The target was a bacterial RES domain-containing protein.

Target sequence: MAIFWRISDFEDLHGIGGLKASGRWHSQGHLIVYLAEHPALALLEVMAGLDIDLEDLPDRFKLLKVEVDDAELSQCHVPTLHNDWVKNERGTQSEGNNWLKANQTLLAKVPSAILPESTNYLFNASHPNAKHAKIIDVIHFPFDERLVS

Starting minibinder sequence: MRSRRRRRRELSEREKEIYEEMLESLEELIKRYGGYDPELAERIRKIYEAFKEGYEEVLFESFLRRFEQ

Predicted complex (target, then binder):
């Protein structure tokens, strides 16, 4: 089994946030979930995405430990990236949108823009195998009561 | 700064393990980037120390609550 990490105020993998907002790898209107390969990456990604420090992370946010079958990881889509992809959000959104529309794999493996030697995994919530992914642990961080001054 | 505090529940052993996995994950990133990108490593180190301080506070509060019962 493969393990991924996500910080979110919702305990599901339905990807509703992607319908309401765009991200680096998708335009608004897609059922997508962003997963991180390790928990520190999940934390750094959410802080960067909200443009906040750790102390400002809402207290309703949870750390989710997500389990996916190894077969899904081995079948992962890997998009073609050009030089300077970090600064080309239209290009990365195009790659993600194409992958979502094709719906051939549950996962796509992408580098982290903030930690280039680390990996994020895009999860297509519309894929038939999405129902087999599991949130196996949920941790409520005590951020709002003890964010540093 | 919040004007009102929530009561914190005691962390289970499994929750402590995951919290410590977060700290280890941050430590590994500091080490990985320390000679490679020291400015990034320093930013991550500040996050690590803030997170560790919060975790230690939760552990201390859980310890005190055991004596209140």
């Amino acid at each position: 089994m493969a393990i991924f990490w996500r910080i979110s105020d919702f305990e599901d993998l339905h990807g509703i946030g992607g319908l309401k907002a765009s991200g680096r790898w998708h335009s608004q209107g897609h059922l997508i979930v962003y997963l991180a390969e390790h928990p520190a990456l999940a934390l750094l990604e959410v802080m960067a995405g909200l443009d906040i420090d750790l102390e400002d992370l809402p207290d309703r946010f949870k750390l989710l430990k997500v389990e996916v079958d190894d077969a899904e990881l081995s079948q992962c889509h890997v998009p073609t990236l050009h030089n300077d992809w970090v600064k080309n959000e239209r290009g990365t959104q195009s790659e993600g949108n194409n992958w979502l529309k094709a719906n051939q794999t549950l996962l796509a493996k992408v580098p982290s823009a903030i930690l280039p030697e680390s990996t994020n995994y895009l999860f297509n919530a519309s894929h038939p195998n999405a129902k087999h992914a599991k949130i196996i642990d949920v941790i409520h961080f005590p951020f709002d009561e003890r964010l540093v001054s | 700064m919040r004007s009102r505090r929530r009561r914190r529940r005691e962390l289970s052993e499994r929750e402590k393990e995951i919290y410590e996995e977060m700290l280890e994950s941050l430590e590994e990133l500091i080490k990985r980037y320390g000679g490679y990108d020291p400015e990034l490593a320093e930013r991550i180190r500040k996050i690590y120390e803030a997170f560790k301080e919060g975790y230690e506070e939760v552990l201390f509060e859980s310890f005190l609550r055991r004596f209140e019962q």

All structures and binding outcomes described here were predicted by computer, and none was measured.

## Round 1: Arg8 to Gln

Changing the binder's Arg8 to Gln left predicted binding about the same. This loop arginine had only grazed the target's Pro142 and Glu145, and glutamine made no lasting contact, so there was probably little to lose. The starting design remained the parent, the base for further edits.

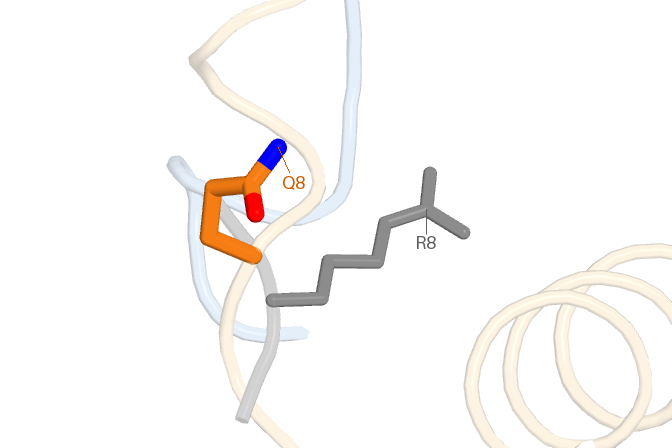
Arg8 to Gln, with the old binder overlaid on the new pose, the old side chain gray and the new orange; target residues, blue in other close-ups, are too distant to appear. Dashes in these pictures mark polar contacts in a single prediction; a bond that most other predictions lack is treated as absent in the text.

## Round 2: Phe51 to Asp

Replacing Phe51 with Asp in the binder's second helix was predicted to weaken binding, and the edit was dropped. The ring had rested against the target's Leu43, Phe141 and Phe143. The variant could not be placed reliably, but a charged carboxylate probably suited this oily patch poorly.

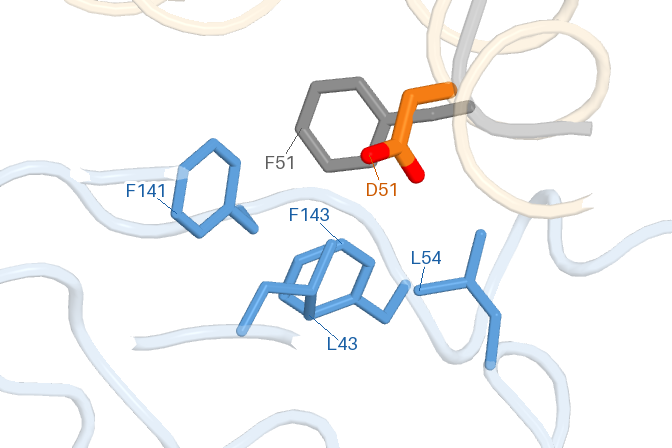
Phe51 to Asp, overlaid on the parent's pose, with target Leu43, Leu54, Phe141 and Phe143.

## Round 3: Ile18 to Arg

Ile18 to Arg, in the first helix, weakened predicted binding and was discarded. Isoleucine had nestled among the target's Trp5, Asp137 and Ile139. No dependable pose emerged for the variant; a long, charged side chain may have been hard to bury there, even beside an aspartate.

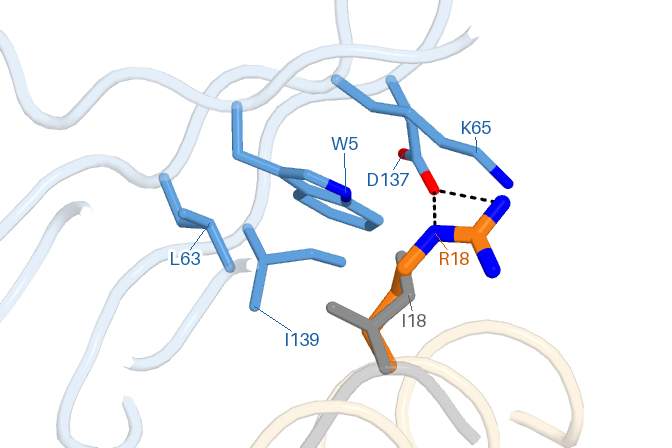
Ile18 to Arg among target Trp5, Leu63, Lys65, Asp137 and Ile139.

## Round 4: Leu29 to Ile

The first-helix edit Leu29 to Ile was predicted to strengthen binding and gave a new parent. Leucine had touched the target's His38, Ala40 and Leu115, whereas isoleucine kept only Leu115. Some contacts elsewhere also lapsed, but the binder's Tyr19 gained packing against target Ile139 and Pro142 and a hydrogen bond to the His140 backbone. The benefit may therefore have been indirect.

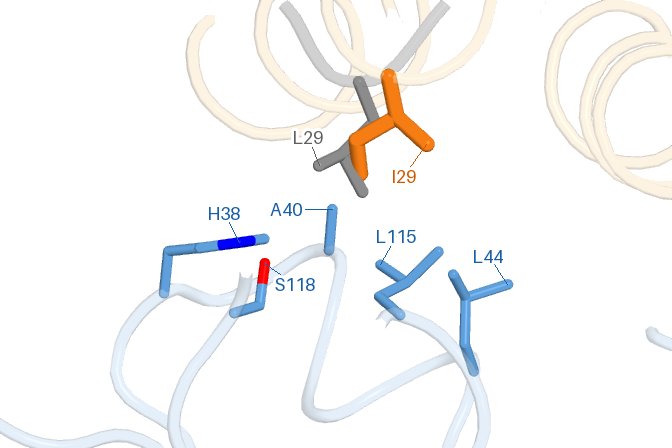
Leu29 to Ile beside target His38, Ala40 and Leu115.

## Round 5: Glu15 to Leu

Predicted binding weakened sharply when Glu15 was changed to Leu, so the parent stood. This first-helix glutamate had lain against the target's Ile139, and the variant had no trustworthy pose. Leucine would ordinarily suit such a neighbour, so that contact did not explain the loss.

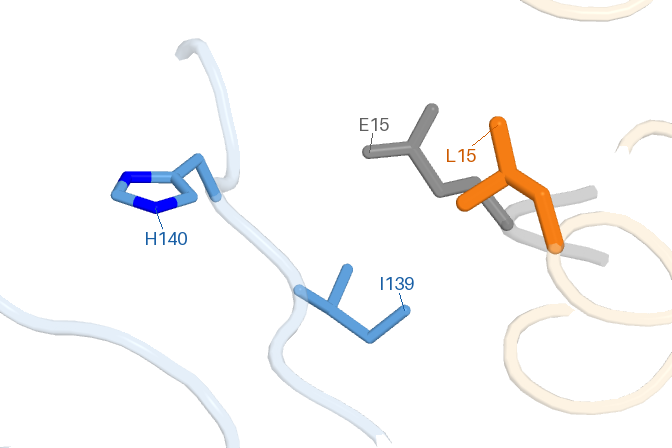
Glu15 to Leu near target Ile139 and His140.

## Round 6: Arg6 to Asn and Met22 to Asn

Together, Arg6 to Asn and Met22 to Asn were predicted to weaken binding greatly, and neither was kept. The loop arginine had formed a salt bridge with target Asp59, while the first-helix methionine had covered target Pro39, Ala40, Leu43 and Phe141. The variant's placement was uncertain. Losing the charge pair, putting a short amide on a nonpolar patch, or both could have been responsible.

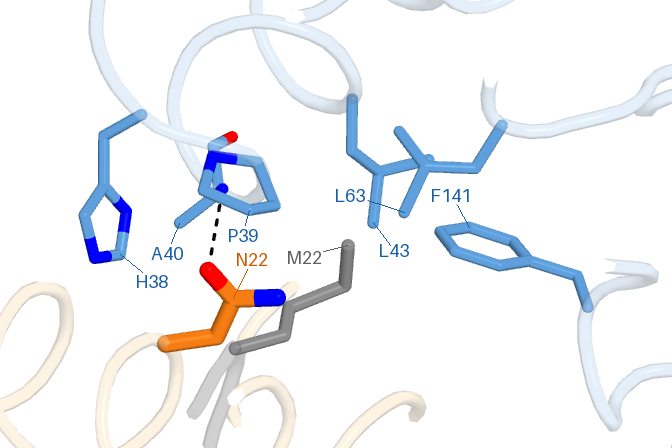
Met22 to Asn facing target Pro39, Ala40, Leu43 and Phe141.

## Round 7: Ser3 to Asp

Ser3 to Asp made no appreciable difference to predicted binding and was not adopted. Neither residue, near the tip of the binder's opening loop, held a stable contact with the target.

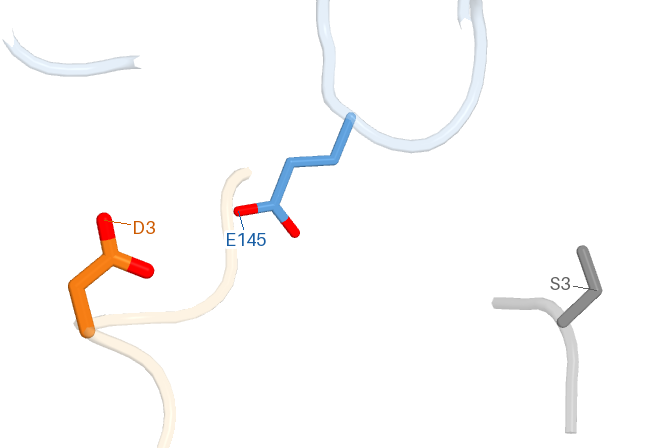
Ser3 to Asp with target Glu145, the old binder overlaid on the new pose.

## Round 8: Ala50 to Phe

Ala50 to Phe, in the second helix, strengthened predicted binding and was carried forward. Alanine had scarcely reached the target's Leu54, while the ring packed against both Leu54 and Pro142. The binder also shifted, bringing its Leu11, Ile18 and Tyr19 onto target Leu147, Leu63 and Phe143, respectively. Added nonpolar contact, local or distant, plausibly supplied the gain.

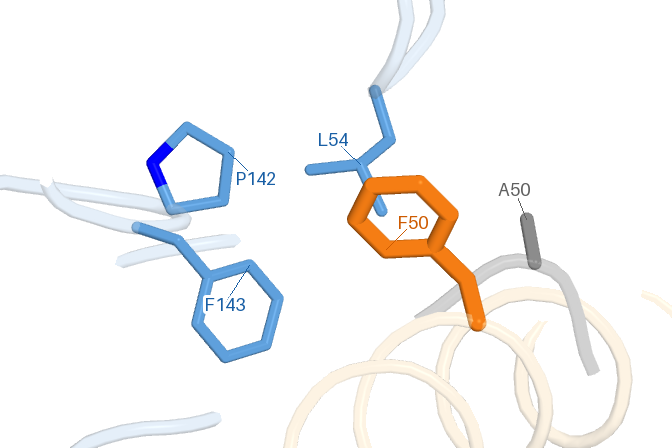
Ala50 to Phe beside target Leu54, Pro142 and Phe143.

## Round 9: Arg9 to Gly

Trimming Arg9 to Gly was predicted to weaken binding, and the parent was retained. The loop arginine had packed along the target's Asp144, Arg146 and Leu147, with a salt bridge to Asp144 and a backbone-to-backbone hydrogen bond to Arg146. Glycine merely brushed this stretch. Lost charge and added flexibility probably loosened the loop.

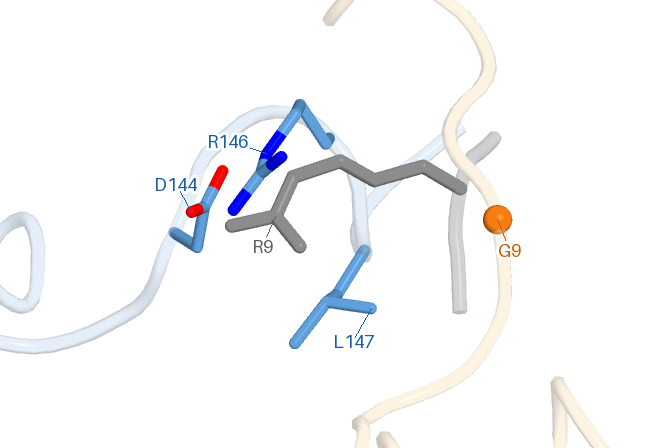
Arg9 to Gly with target Asp144, Arg146 and Leu147.

## Round 10: Leu40 to Phe

The binder's Leu40 to Phe, in the second helix, weakened computed binding and was set aside. Phenylalanine pressed on target Leu115, which leucine had only skimmed, but the salt bridge from binder Glu21 to target Lys65 disappeared. Closer local packing may have come at a cost elsewhere.

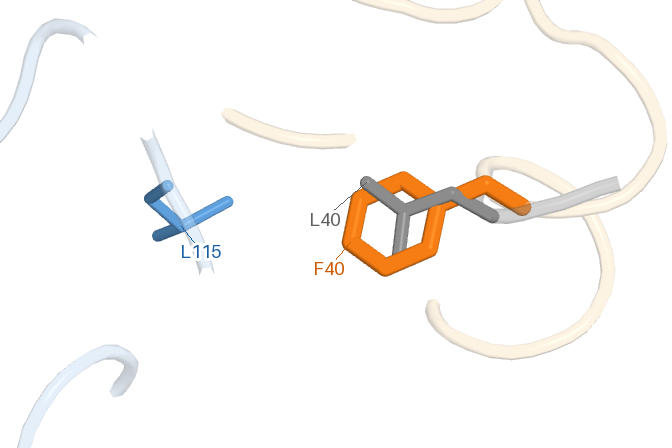
Leu40 to Phe next to target Leu115.

## Round 11: Arg8 to Phe and Ile18 to Tyr

Pairing Arg8 to Phe with Ile18 to Tyr was predicted to weaken binding, so both were dropped. Phe8 found no stable partner. Tyr18 hydrogen-bonded to the target's Lys65 and Asp137 but gave up Leu63, and the binder moved, separating its Leu11 from target Leu147 and its Tyr19 from target Phe143. The bulkier tyrosine may have disturbed the fit, though neither edit was tested alone.

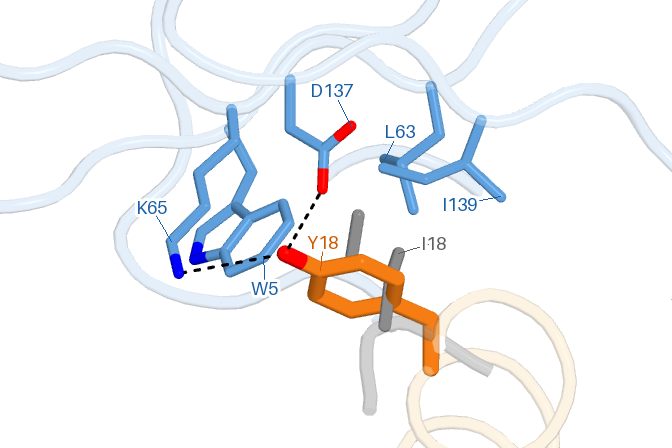
Ile18 to Tyr among target Trp5, Leu63, Lys65, Asp137 and Ile139.

## Round 12: Arg7 to Glu

The charge reversal Arg7 to Glu was predicted to strengthen binding and entered the parent. Both loop residues made only glancing contact with the target's Arg146, so packing did not explain the gain. Less repulsion between that arginine and the binder's arginine-rich loop was a plausible cause.

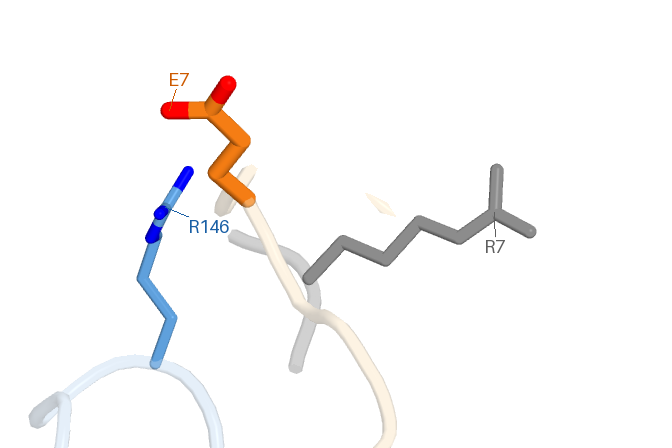
Arg7 to Glu near target Arg146.

## Round 13: Glu10 to Asn and Ile29 to Gln

Glu10 to Asn and Ile29 to Gln jointly strengthened predicted binding, and both were kept. Loop position 10 lost a faint contact with target Leu147, while position 29 stayed on target Leu115 but left His38. In a shifted pose, the binder's Glu21 hydrogen-bonded to that histidine, and its Arg9 lost its salt bridge and backbone hydrogen bond. These mixed changes singled out neither edit.

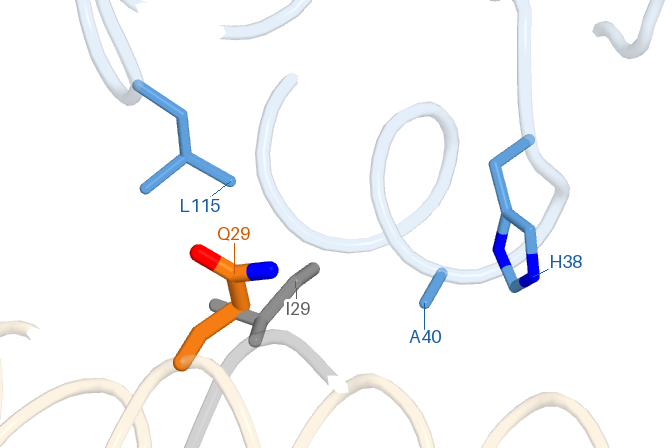
Ile29 to Gln beside target His38, Ala40 and Leu115.

## Round 14: Arg9 to Gln

Arg9 to Gln was predicted to weaken binding severely and was rejected. In this parent, arginine only brushed the target's Leu147, Val148 and Ser149, and glutamine made no persistent contact. So small a change did not explain the size of the loss, although the glycine result also suggested that the positive charge mattered.

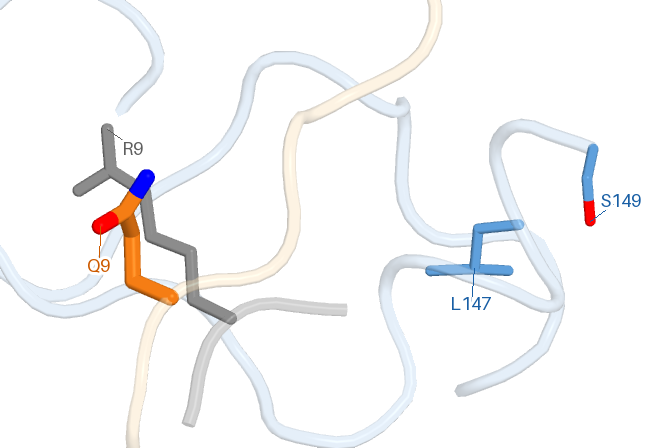
Arg9 to Gln near target Leu147 and Ser149.

## Round 15: Met22 to Ile and Phe50 to Ala

With Met22 to Ile and Phe50 to Ala, predicted binding was essentially unchanged, and the parent stayed. Ile22 held the target's Pro39 and Ala40 but lost Leu43; Ala50 held target Leu54 but lost Glu55 and Phe143. Either the ring had become dispensable or the edits offset each other.

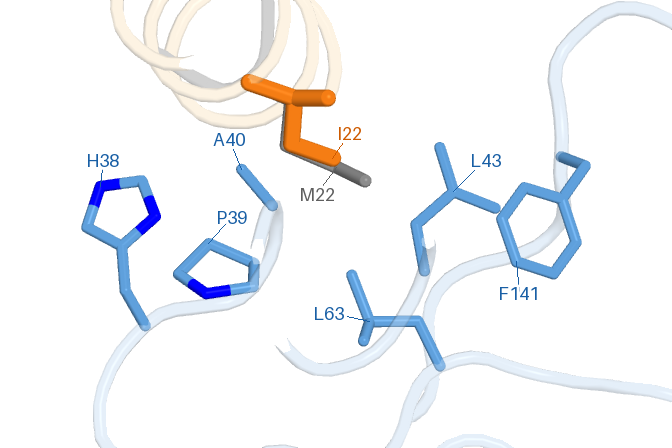
Met22 to Ile facing target Pro39, Ala40, Leu43 and Phe141.

## Round 16: Ser12 to Thr and Arg14 to Lys

The combination of Ser12 to Thr and Arg14 to Lys was predicted to strengthen binding and became the parent. Loop position 12 still had no lasting target contact, and Lys14, in the first helix, preserved the salt bridge to target Asp137. The pose shifted, however, and the binder's Arg9 regained its bonds to target Asp144 and the Arg146 backbone. That reseating may have supplied the gain, which could not be assigned to either edit.

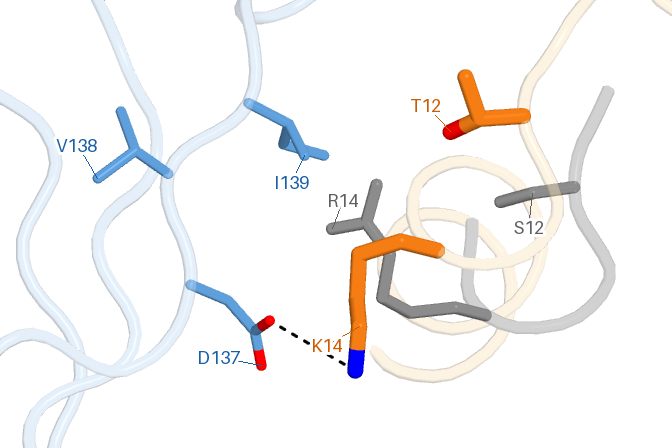
Arg14 to Lys and Ser12 to Thr with target Asp137, Val138 and Ile139.

## Round 17: Arg8 to Tyr

Arg8 to Tyr greatly weakened predicted binding and went no further. Arginine now lay against the target's Ser149, whereas tyrosine hardly reached Val148. The binder's neighbouring Arg9 lost its hold on target Asp144 and Arg146. Since glutamine had been tolerated in an earlier parent, disruption of the loop by the ring seemed likelier than a need for charge.

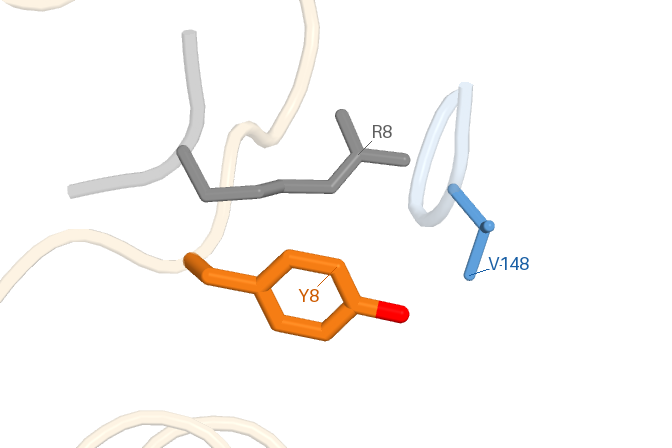
Arg8 to Tyr with target Val148, the old binder overlaid on the new pose.

## Round 18: Gln29 to Asn

Shortening Gln29 to Asn was predicted to weaken binding by a wide margin, so glutamine stayed. In this parent it touched the target's Leu115 and hydrogen-bonded to His38; asparagine kept only Leu115. The pose moved, and binder Arg9 again lost its bonds. Leucine and isoleucine had served without that hydrogen bond, so asparagine was perhaps both too short to make it and too polar to pack as they had.

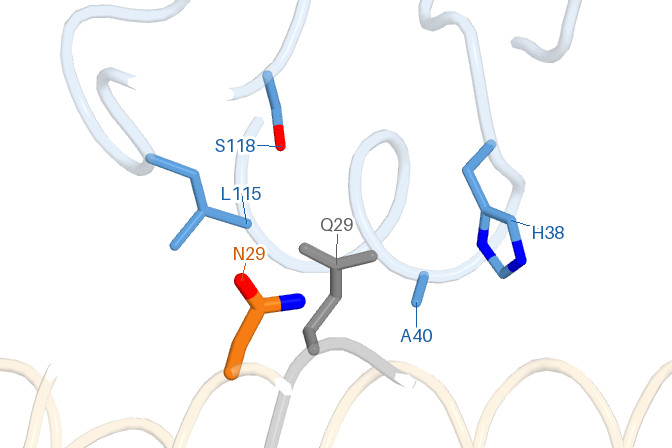
Gln29 to Asn beside target His38, Ala40, Leu115 and Ser118.

## Round 19: Tyr19 to Met

Tyr19 to Met, in the first helix, sharply weakened predicted binding and was not kept. Tyrosine had spanned the target's Ile139, Pro142 and Phe143 and hydrogen-bonded to the backbone of His140 and Pro142. Methionine only grazed Ile139, and binder Arg9 also lost contacts. The ring and hydroxyl probably provided a fit that a flexible, nonpolar chain could not.

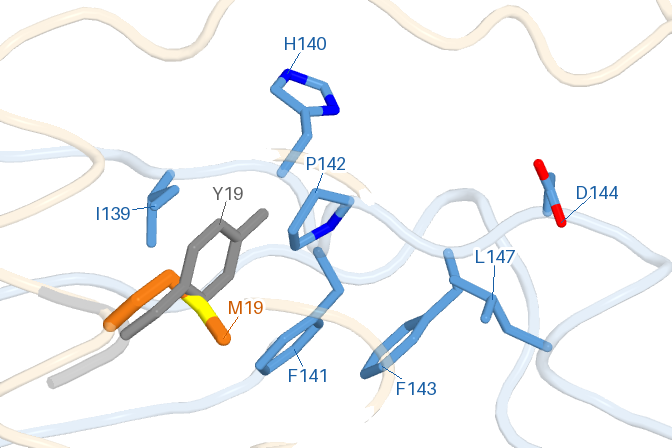
Tyr19 to Met along target Ile139, His140, Pro142 and Phe143.

## What the target favored

The best design was the parent from round 16, predicted to bind far better than the start, with a confidently modelled interface. It carried Arg7 to Glu, Glu10 to Asn, Ser12 to Thr, Arg14 to Lys, Leu29 to Gln (by way of Ile) and Ala50 to Phe.

Final sequence: MRSRRRERRNLTEKEKEIYEEMLESLEEQIKRYGGYDPELAERIRKIYEFFKEGYEEVLFESFLRRFEQ

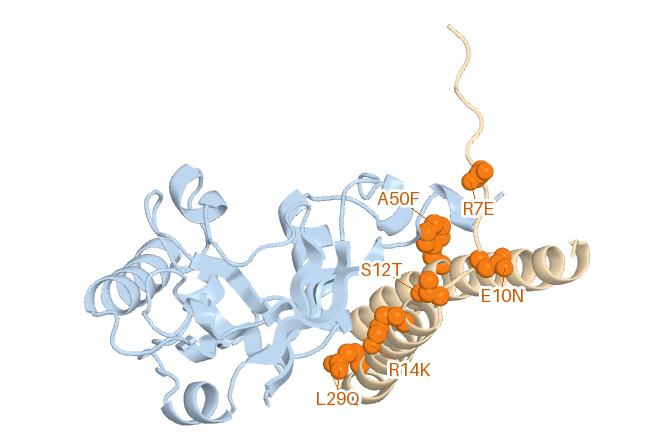
The final complex, with the target pale blue, the binder pale orange and side chains that differ from the start as orange spheres.

The predictions favored a nonpolar core on the binder: Ile18 against target Trp5, Leu63 and Ile139, Met22 or possibly isoleucine against target Pro39, and Phe51 against target Phe141 and Phe143. Binder Tyr19 combined aromatic packing with hydrogen bonds to the target's backbone. Phe50, on target Leu54, helped when introduced but was not clearly essential later.

Around that core, they favored binder Arg9 by target Asp144, a positive residue at 14 by target Asp137, Glu15 on target Ile139, Glu7 near target Arg146, and Gln29 reaching target His38 and Leu115. They argued against charge at binder positions 18 and 51, leucine at 15, methionine at 19, asparagine at 29, aromatic rings at 8 or 40, and removing Arg9. Asparagine at 22 and tyrosine at 18 also looked unfavorable, though each was tried only alongside another edit.